# Side-chain edits in a minibinder for an Activator of Hsp90 ATPase homologue domain

The target is the Activator of Hsp90 ATPase homologue 1/2-like C-terminal domain-containing protein from Pseudomonadota.

Target sequence: MSAQLADDELLITRDFDAPASLLFSLWSEVEHFSKWMGPEGFECPEAEIDFRIGGKYRGMIRSKDHGDSWFGGKYREIDPPNRLVFTWTWDTGPSGEVETLITITFRENDSGLTTMTFHQSPFINVERRNSHIGGWSSLFNKLAAYAAQQQVR

Starting binder sequence: SIEKELKQLKFYLFMTRESIKYLRKELADPDSTNDPEIRELIRELIRELEEQERMLMREIEEVKAQQ

In silico complex, binder last:
Amino acid sequence: MSAQLADDELLITRDFDAPASLLFSLWSEVEHFSKWMGPEGFECPEAEIDFRIGGKYRGMIRSKDHGDSWFGGKYREIDPPNRLVFTWTWDTGPSGEVETLITITFRENDSGLTTMTFHQSPFINVERRNSHIGGWSSLFNKLAAYAAQQQVR
Amino acid sequence: SIEKELKQLKFYLFMTRESIKYLRKELADPDSTNDPEIRELIRELIRELEEQERMLMREIEEVKAQQ
Repeated sequence: MSAQLADDELLITRDFDAPASLLFSLWSEVEHFSKWMGPEGFECPEAEIDFRIGGKYRGMIRSKDHGDSWFGGKYREIDPPNRLVFTWTWDTGPSGEVETLITITFRENDSGLTTMTFHQSPFINVERRNSHIGGWSSLFNKLAAYAAQQQVR
Repeated sequence: SIEKELKQLKFYLFMTRESIKYLRKELADPDSTNDPEIRELIRELIRELEEQERMLMREIEEVKAQQ
């Protein structure tokens, strides 16, 4: 049996009842991004996005229990509405070993459901990879709720 | 520095705790999967994260002792 995923990689696949173009815009447009970014219980009060290949993005998530965590990166690939690739770094993490690459794909089927695939690598070890599972999974619950909200007239 | 190392450890302790909280919520959710293999995988991951939490707490105390 071959392994589908190395210990330094994170892969999350989620279905959304939303068009791929909408989901893509929720990642790419700062007014949307700042409304859903951060796990449940977090807000994203600071975000800036220069949405172009080589452009930078930066944001901060805040909770009452933990405080502020800054993140940022650069866009590597932009293929609306199907694919987005960017780097990810935490400002408060260890130097030199926290930059990862995030690859997001969207595949819309004929019924209007979209499968989002979220891949992140390389983590320095399985423990760092595992630390991110809950945060991203919880954040994608917020993305789903926000996407549903944007489709209400 | 010791302060930077403590900030890093506390960040990962926090993230570890959020992952445990999320996974426990998944197991308790009546609308989540009832596949016993998937449920067991989630329980195994929780156990690994709980061990990681204990290790991070010990590391934080060890680094604090260096001050």

Every structure and outcome described here is a computed prediction, not a measurement.

## Trial 1: Phe11→Tyr

With Phe11→Tyr, the binder is predicted to hold the target far less firmly. In the parent sequence, meaning the best design so far, Phe11 on the binder's first helix rests against target Trp90. Tyrosine adds only a hydroxyl, yet the variant has no reliable placement on the target. The site may be unable to accommodate a polar group at the ring's tip.

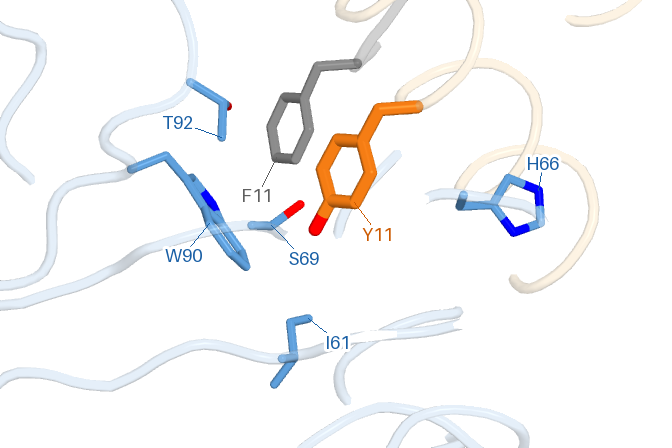
Phe11→Tyr, with the old side chain in gray, the new one in orange, and target residues including Ser69, Trp90 and Thr92 in blue. These views use one predicted model apiece and draw its polar contacts as dashes; the text follows the consensus of the predictions, so the two can differ.

## Trial 2: Met15→Gln/Ser19→Asn

With Met15→Gln/Ser19→Asn, the modelled association seems to deteriorate sharply. On the first helix, Met15 lies against target Ser131 and His132, while Ser19 hydrogen-bonds to the target backbone at Asn130, Ser131 and Gly134. No dependable complex emerges for the variant. Burying a polar glutamine could be costly, and asparagine could crowd the backbone, but their effects cannot be separated.

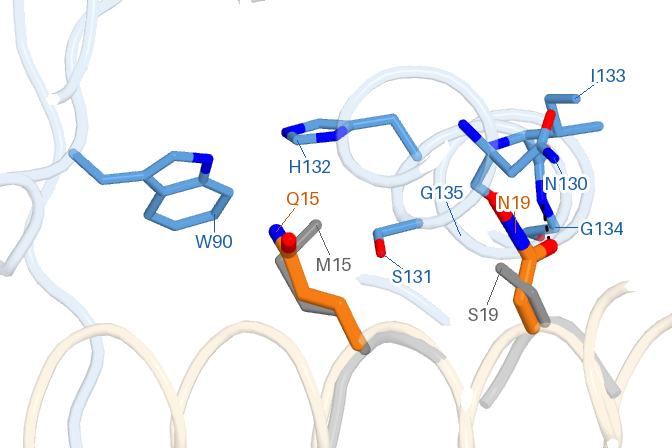
Met15→Gln/Ser19→Asn beside target Trp90 and the stretch from Asn130 to Gly135.

## Trial 3: Leu49→Asp

The prediction flags Leu49→Asp for a possible large loss of affinity. Leu49, on the binder's second helix, leans on target Asn130, and after the edit the binding geometry is uncertain. Aspartate is charged and a poor helix former, so it may compromise both the contact and the helix.

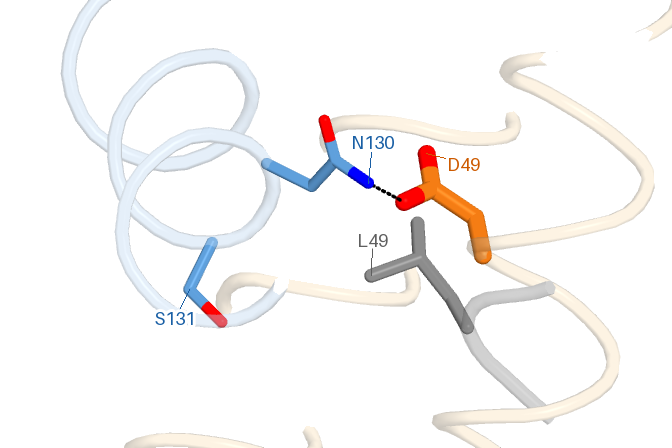
Leu49→Asp with target Asn130 and Ser131.

## Trial 4: Lys10→His/Tyr22→Met

What Lys10→His/Tyr22→Met produces is much weaker predicted binding. On the first helix, Lys10 only grazes target His66, whereas Tyr22 covers target Gly134, Ser137 and Ser138. The variant cannot be placed with confidence. A flat ring suits the surface that a glycine leaves open on a helix, so its removal is a plausible, though unisolated, cause.

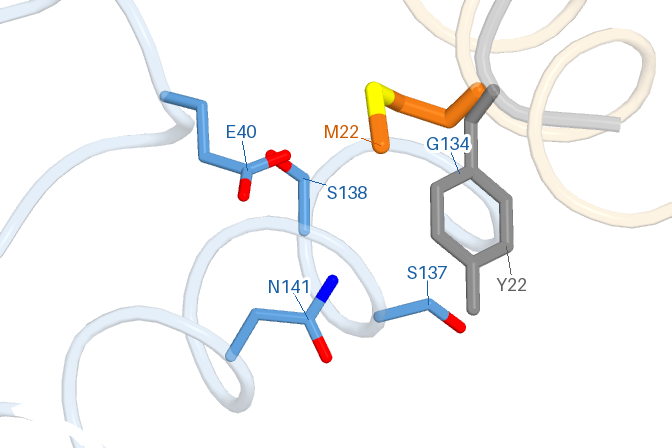
Tyr22→Met near target Gly134, Ser137 and Ser138.

## Trial 5: Leu45→Ala

With Leu45→Ala, the binder is expected to hold the target less firmly. Leu45 reaches from the second helix to target Asn130 and Ile133. Alanine is probably too short to keep the hydrophobic contact with Ile133, although there is no trustworthy model of the new interface.

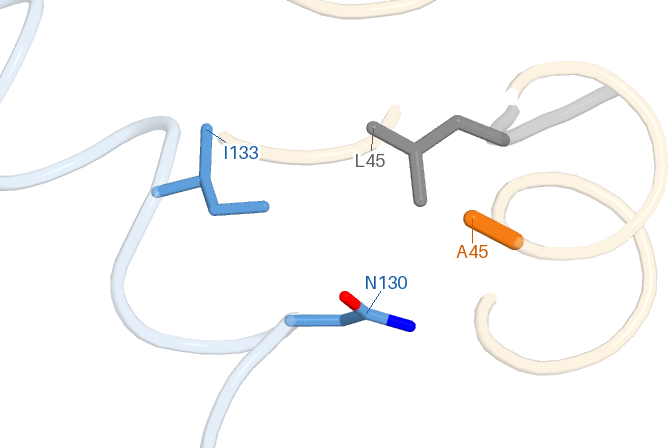
Leu45→Ala with target Asn130 and Ile133.

## Trial 6: Lys4→Leu/Glu18→Lys

With Lys4→Leu/Glu18→Lys, the computed association seems to deteriorate greatly. Both first-helix residues make only glancing contact, Lys4 with target Ser95 and Glu18 with target Gly134. The edits remove one charge and reverse another, and the variant finds no convincing orientation. Such faint contacts do not explain so large a loss.

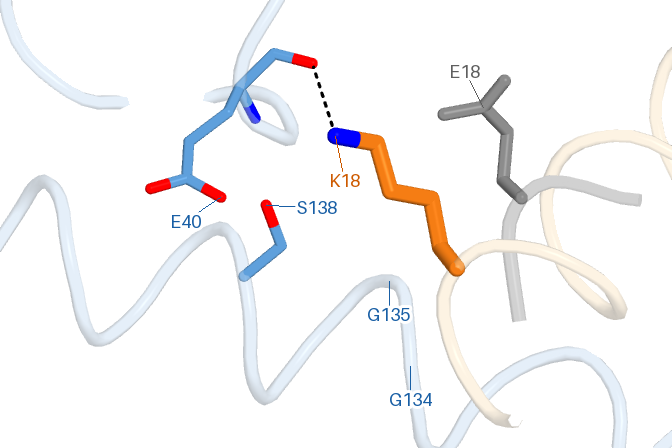
Glu18→Lys near target Glu40, Gly134, Gly135 and Ser138.

## Trial 7: Gln8→Ala/Lys10→His

Gln8→Ala/Lys10→His is flagged for a possible loss of predicted affinity. On the first helix, Gln8 meets target Pro94, while Ala8 meets the neighbouring Gly93. His10, like the lysine, only brushes target His66.

Binder Phe11 gains contact with target Ser69, but Tyr12 parts from target Ser131, Leu45 parts from target Asn130, and Gln52 loses its hydrogen bond to the backbone of target Glu127. These losses along the target helix may outweigh the gain, with neither edit singled out.

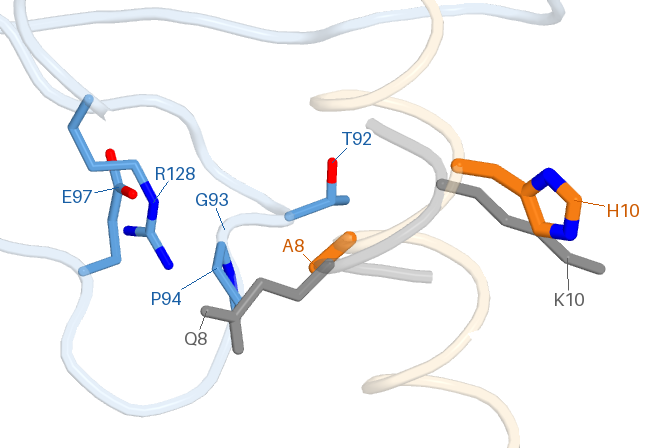
Gln8→Ala/Lys10→His with target residues including Thr92, Gly93 and Pro94.

## Trial 8: Tyr12→Ala

What Tyr12→Ala produces in the model is far weaker binding. Tyr12, on the first helix, lies against target Arg128 and Ser131. Without the ring the bound arrangement is unresolved, which suggests that its broad surface helps anchor the binder.

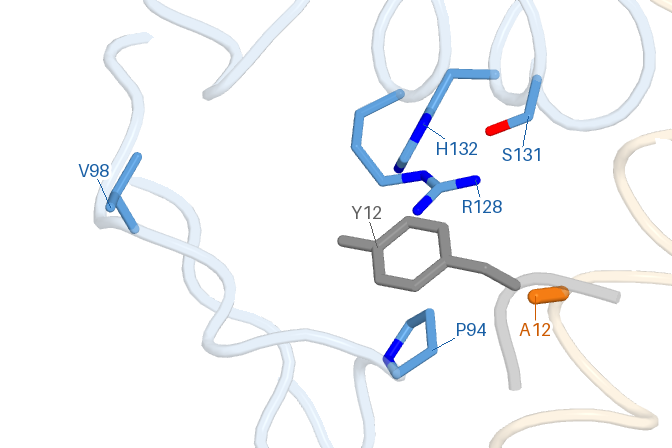
Tyr12→Ala near target Arg128, Ser131 and His132.

## Trial 9: Leu49→Tyr

With Leu49→Tyr, the binder is predicted to grip the target much less firmly. Leucine's contact with target Asn130 again gives way to an ill-defined complex. Since both a small acid and a large aromatic fare badly, the position appears to prefer a medium-sized aliphatic side chain. The starting design is still the parent sequence.

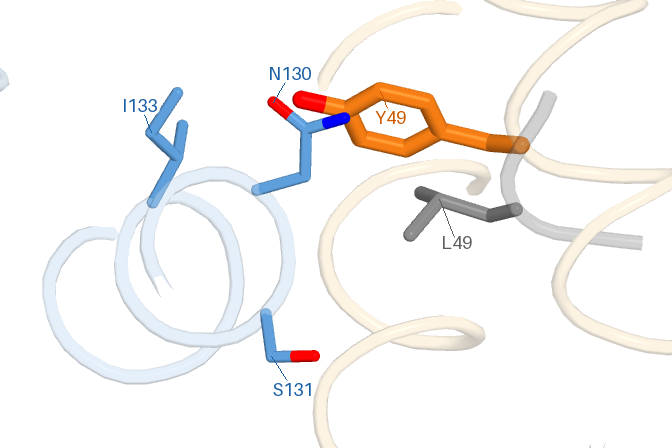
Leu49→Tyr with target Asn130, Ser131 and Ile133.

## Trial 10: Phe14→Met

With Phe14→Met, the modelled association seems to improve greatly. At this first-helix position, methionine touches target Phe42 and His66 just as phenylalanine does, and nearby binder Phe11 gains contact with target Ser69. A flexible, unbranched chain may fit against the two target rings more easily and let Phe11 settle, though the contacts change little for so large a gain. Met14 enters the parent sequence.

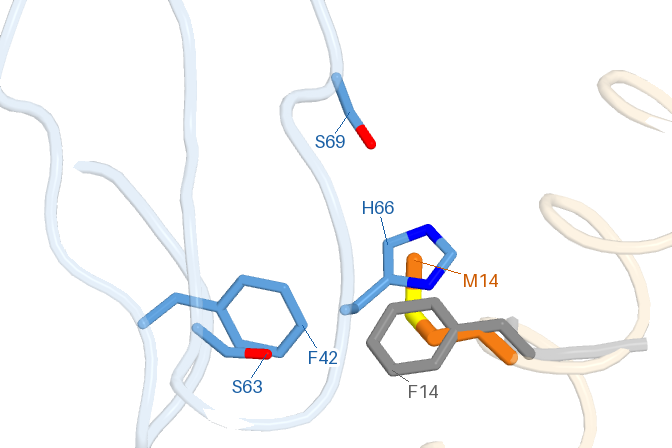
Phe14→Met beside target Phe42, Ser63, His66 and Ser69.

## Trial 11: Phe11→Gln/Glu18→Trp

The prediction flags Phe11→Gln/Glu18→Trp for a possible steep drop in affinity. In the new parent sequence, Phe11 nestles among target Ser69, Trp90 and Thr92, and Glu18 touches target Phe42. The variant has no credible docked position. Losing the aromatic partner of Trp90 could be responsible, as could the bulk of tryptophan at position 18.

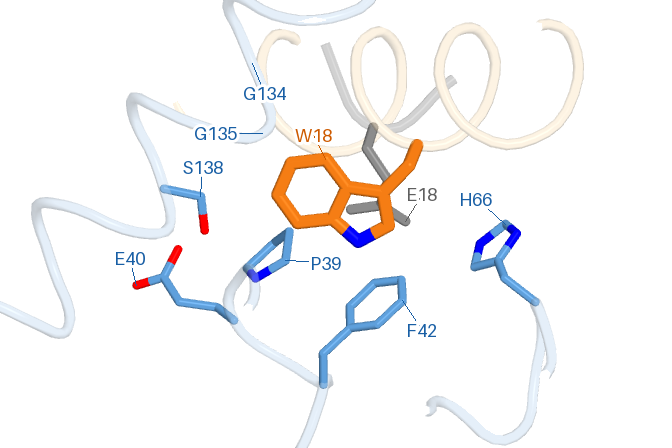
Glu18→Trp near target Pro39, Phe42, Gly134 and Gly135.

## Trial 12: Phe11→Trp/Glu48→Ile

What Phe11→Trp/Glu48→Ile produces is much weaker computed binding. Trp11 keeps the contacts with target Ser69, Trp90 and Thr92 and adds a hydrogen bond to Ser69. On the second helix, residue 48 only skims target Asn130, before and after. However, binder Gln8 loses a hydrogen bond to target Glu97, and Leu45 separates from target Asn130. Either edit may disturb the fit, and a new hydrogen bond is no guarantee of a better interface.

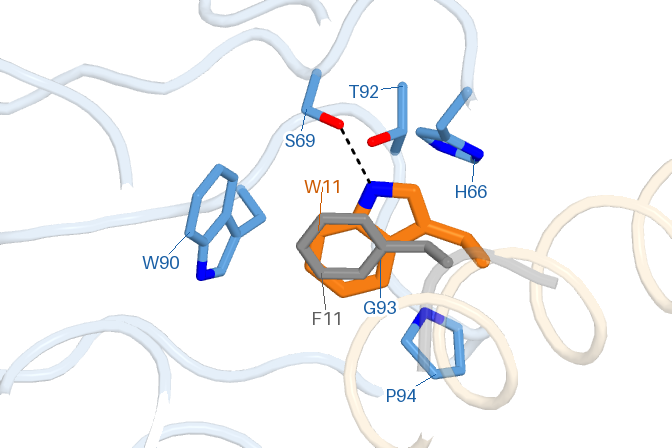
Phe11→Trp with target residues including Ser69, Trp90 and Thr92.

## Trial 13: Met14→Phe/Met57→Glu

With Met14→Phe/Met57→Glu, the binder is expected to hold the target far less firmly. The restored Phe14 still meets target Phe42 and His66, but binder Phe11 loses target Ser69. Position 57, on the second helix, has no lasting contact as either residue. The result mirrors trial 10 and so points to the reversion, without excluding an effect of Glu57.

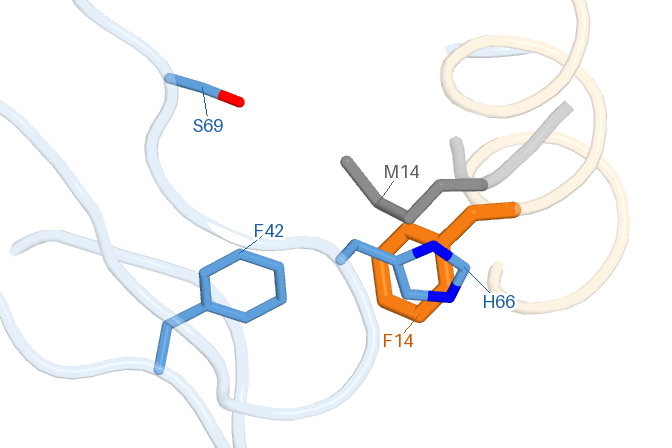
Met14→Phe beside target Phe42, His66 and Ser69.

## Trial 14: Ser19→Tyr/Lys25→Tyr

With Ser19→Tyr/Lys25→Tyr, the predicted association seems to deteriorate severely. Tyr19 lies against target Asn130, Ile133 and Gly134 but lacks serine's hydrogen bonds to the backbone. Farther along the first helix, Lys25 forms a salt bridge with target Glu40, whereas Tyr25 finds no consistent partner.

The binder also shifts. Its Lys7 hydrogen-bonds to the backbone of target Asp68, and Phe11 trades target Ser69 for Phe42 and Ile61. Tyr22 leaves target Gly134, and Leu45 leaves target Asn130. A ring in a serine-sized space may force this movement, although the lost salt bridge could also matter.

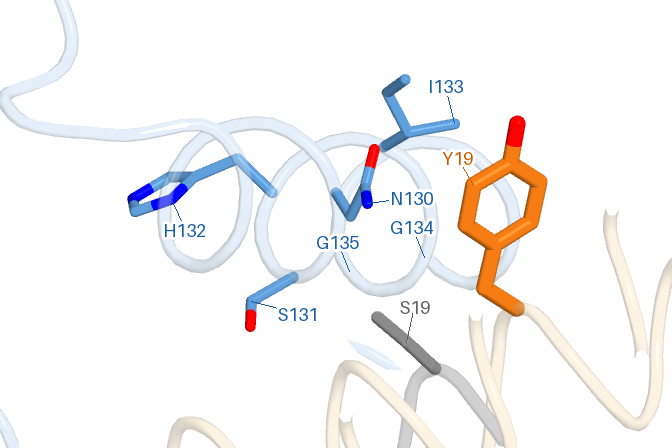
Ser19→Tyr alongside target residues Asn130 to Gly135.

## Trial 15: Tyr12→Phe

Tyr12→Phe is flagged for a possible loss of computed affinity. The ring still touches target Arg128 and Ser131 but exchanges Glu97 for Glu127. Hydrogen bonds disappear between binder Gln8 and target Glu97, and from binder Thr16 and Gln52 to target Ser131. The hydroxyl's extra reach or polarity may help seat the ring and align these other residues.

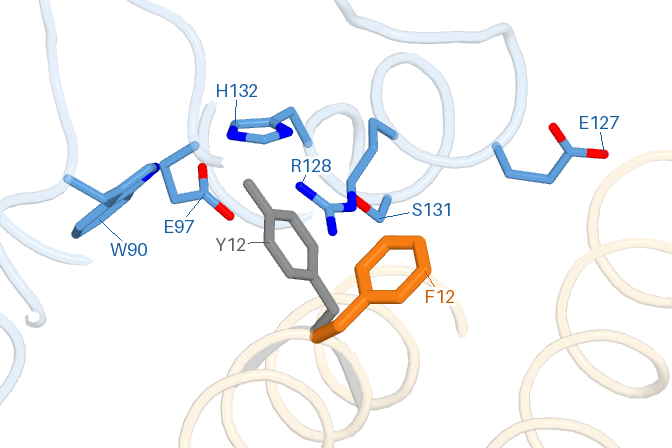
Tyr12→Phe near target Glu97, Glu127, Arg128 and Ser131.

## Trial 16: Tyr12→Trp/Glu18→Phe

What Tyr12→Trp/Glu18→Phe produces is tighter predicted binding. Trp12 retains target Glu97, Arg128 and Ser131 and extends to His132. Where Glu18 touches target Phe42, Phe18 also spreads over Pro39, Gly134, Gly135 and Ser138, spanning a target loop and helix. Binder Gln8 loses its hydrogen bond to target Glu97, and Met14 loses target Phe42. Broader aromatic packing probably outweighs these losses, but neither edit is tested alone. Both are kept.

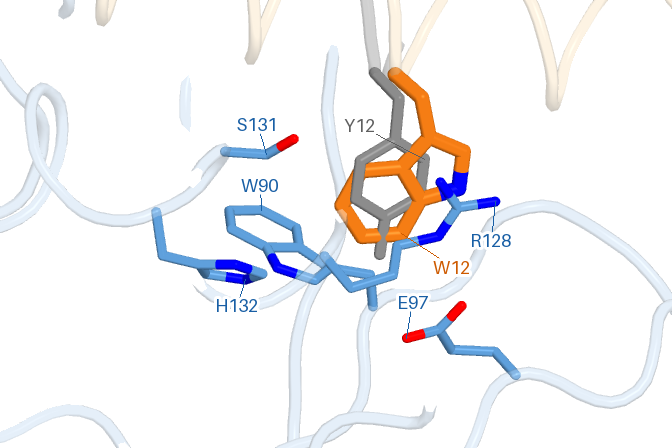
Tyr12→Trp with target Trp90, Glu97, Arg128, Ser131 and His132.

## The final design: Tyr12→Trp/Phe14→Met/Glu18→Phe

The best design combines the edits of trials 10 and 16. It has a confidently modelled interface and is predicted to bind far better than the starting design.

Final binder sequence: SIEKELKQLKFWLMMTRFSIKYLRKELADPDSTNDPEIRELIRELIRELEEQERMLMREIEEVKAQQ

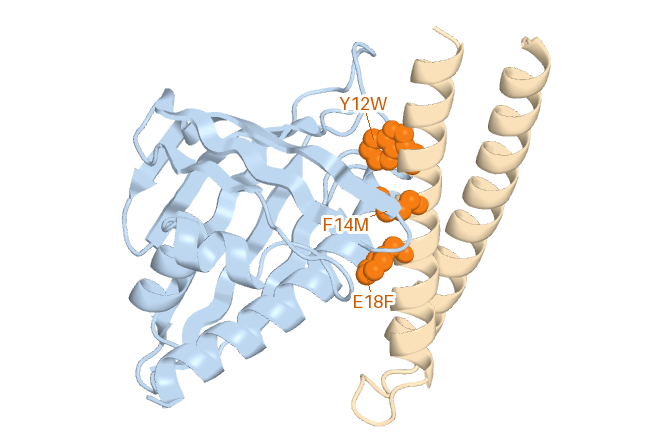
The final complex, with the target in pale blue, the binder in pale orange, and the side chains from Tyr12→Trp/Phe14→Met/Glu18→Phe as orange spheres.

## What this target wants from a binder

The predictions favor a first helix that presents aromatic rings and flexible methionines. Phenylalanine suits position 11, against target Trp90 and Thr92, while methionine is preferred to phenylalanine at 14, beside target His66. Position 12 does best with a large ring bearing a polar group, tyrosine or tryptophan, near target Glu97, Arg128 and Ser131. Trp12 is favored in combination with Phe18, which covers target Pro39, Phe42, Gly134 and Gly135.

Along the target helix, the best design keeps Met15 and Tyr22 for packing and the small hydroxyl residues Thr16 and Ser19 for hydrogen bonds, though none is edited alone. On the binder's second helix, the predictions favor leucines at 45 and 49, against target Asn130. Binder Glu48 hydrogen-bonds to that asparagine, and Gln52 to target Ser131 and the backbone of Glu127.

The predictions disfavor tyrosine at 11, alanine or phenylalanine at 12, alanine at 45, and aspartate or tyrosine at 49. On the weaker evidence of paired edits, they also discourage enlarging Ser19 or replacing Phe11 with glutamine or tryptophan.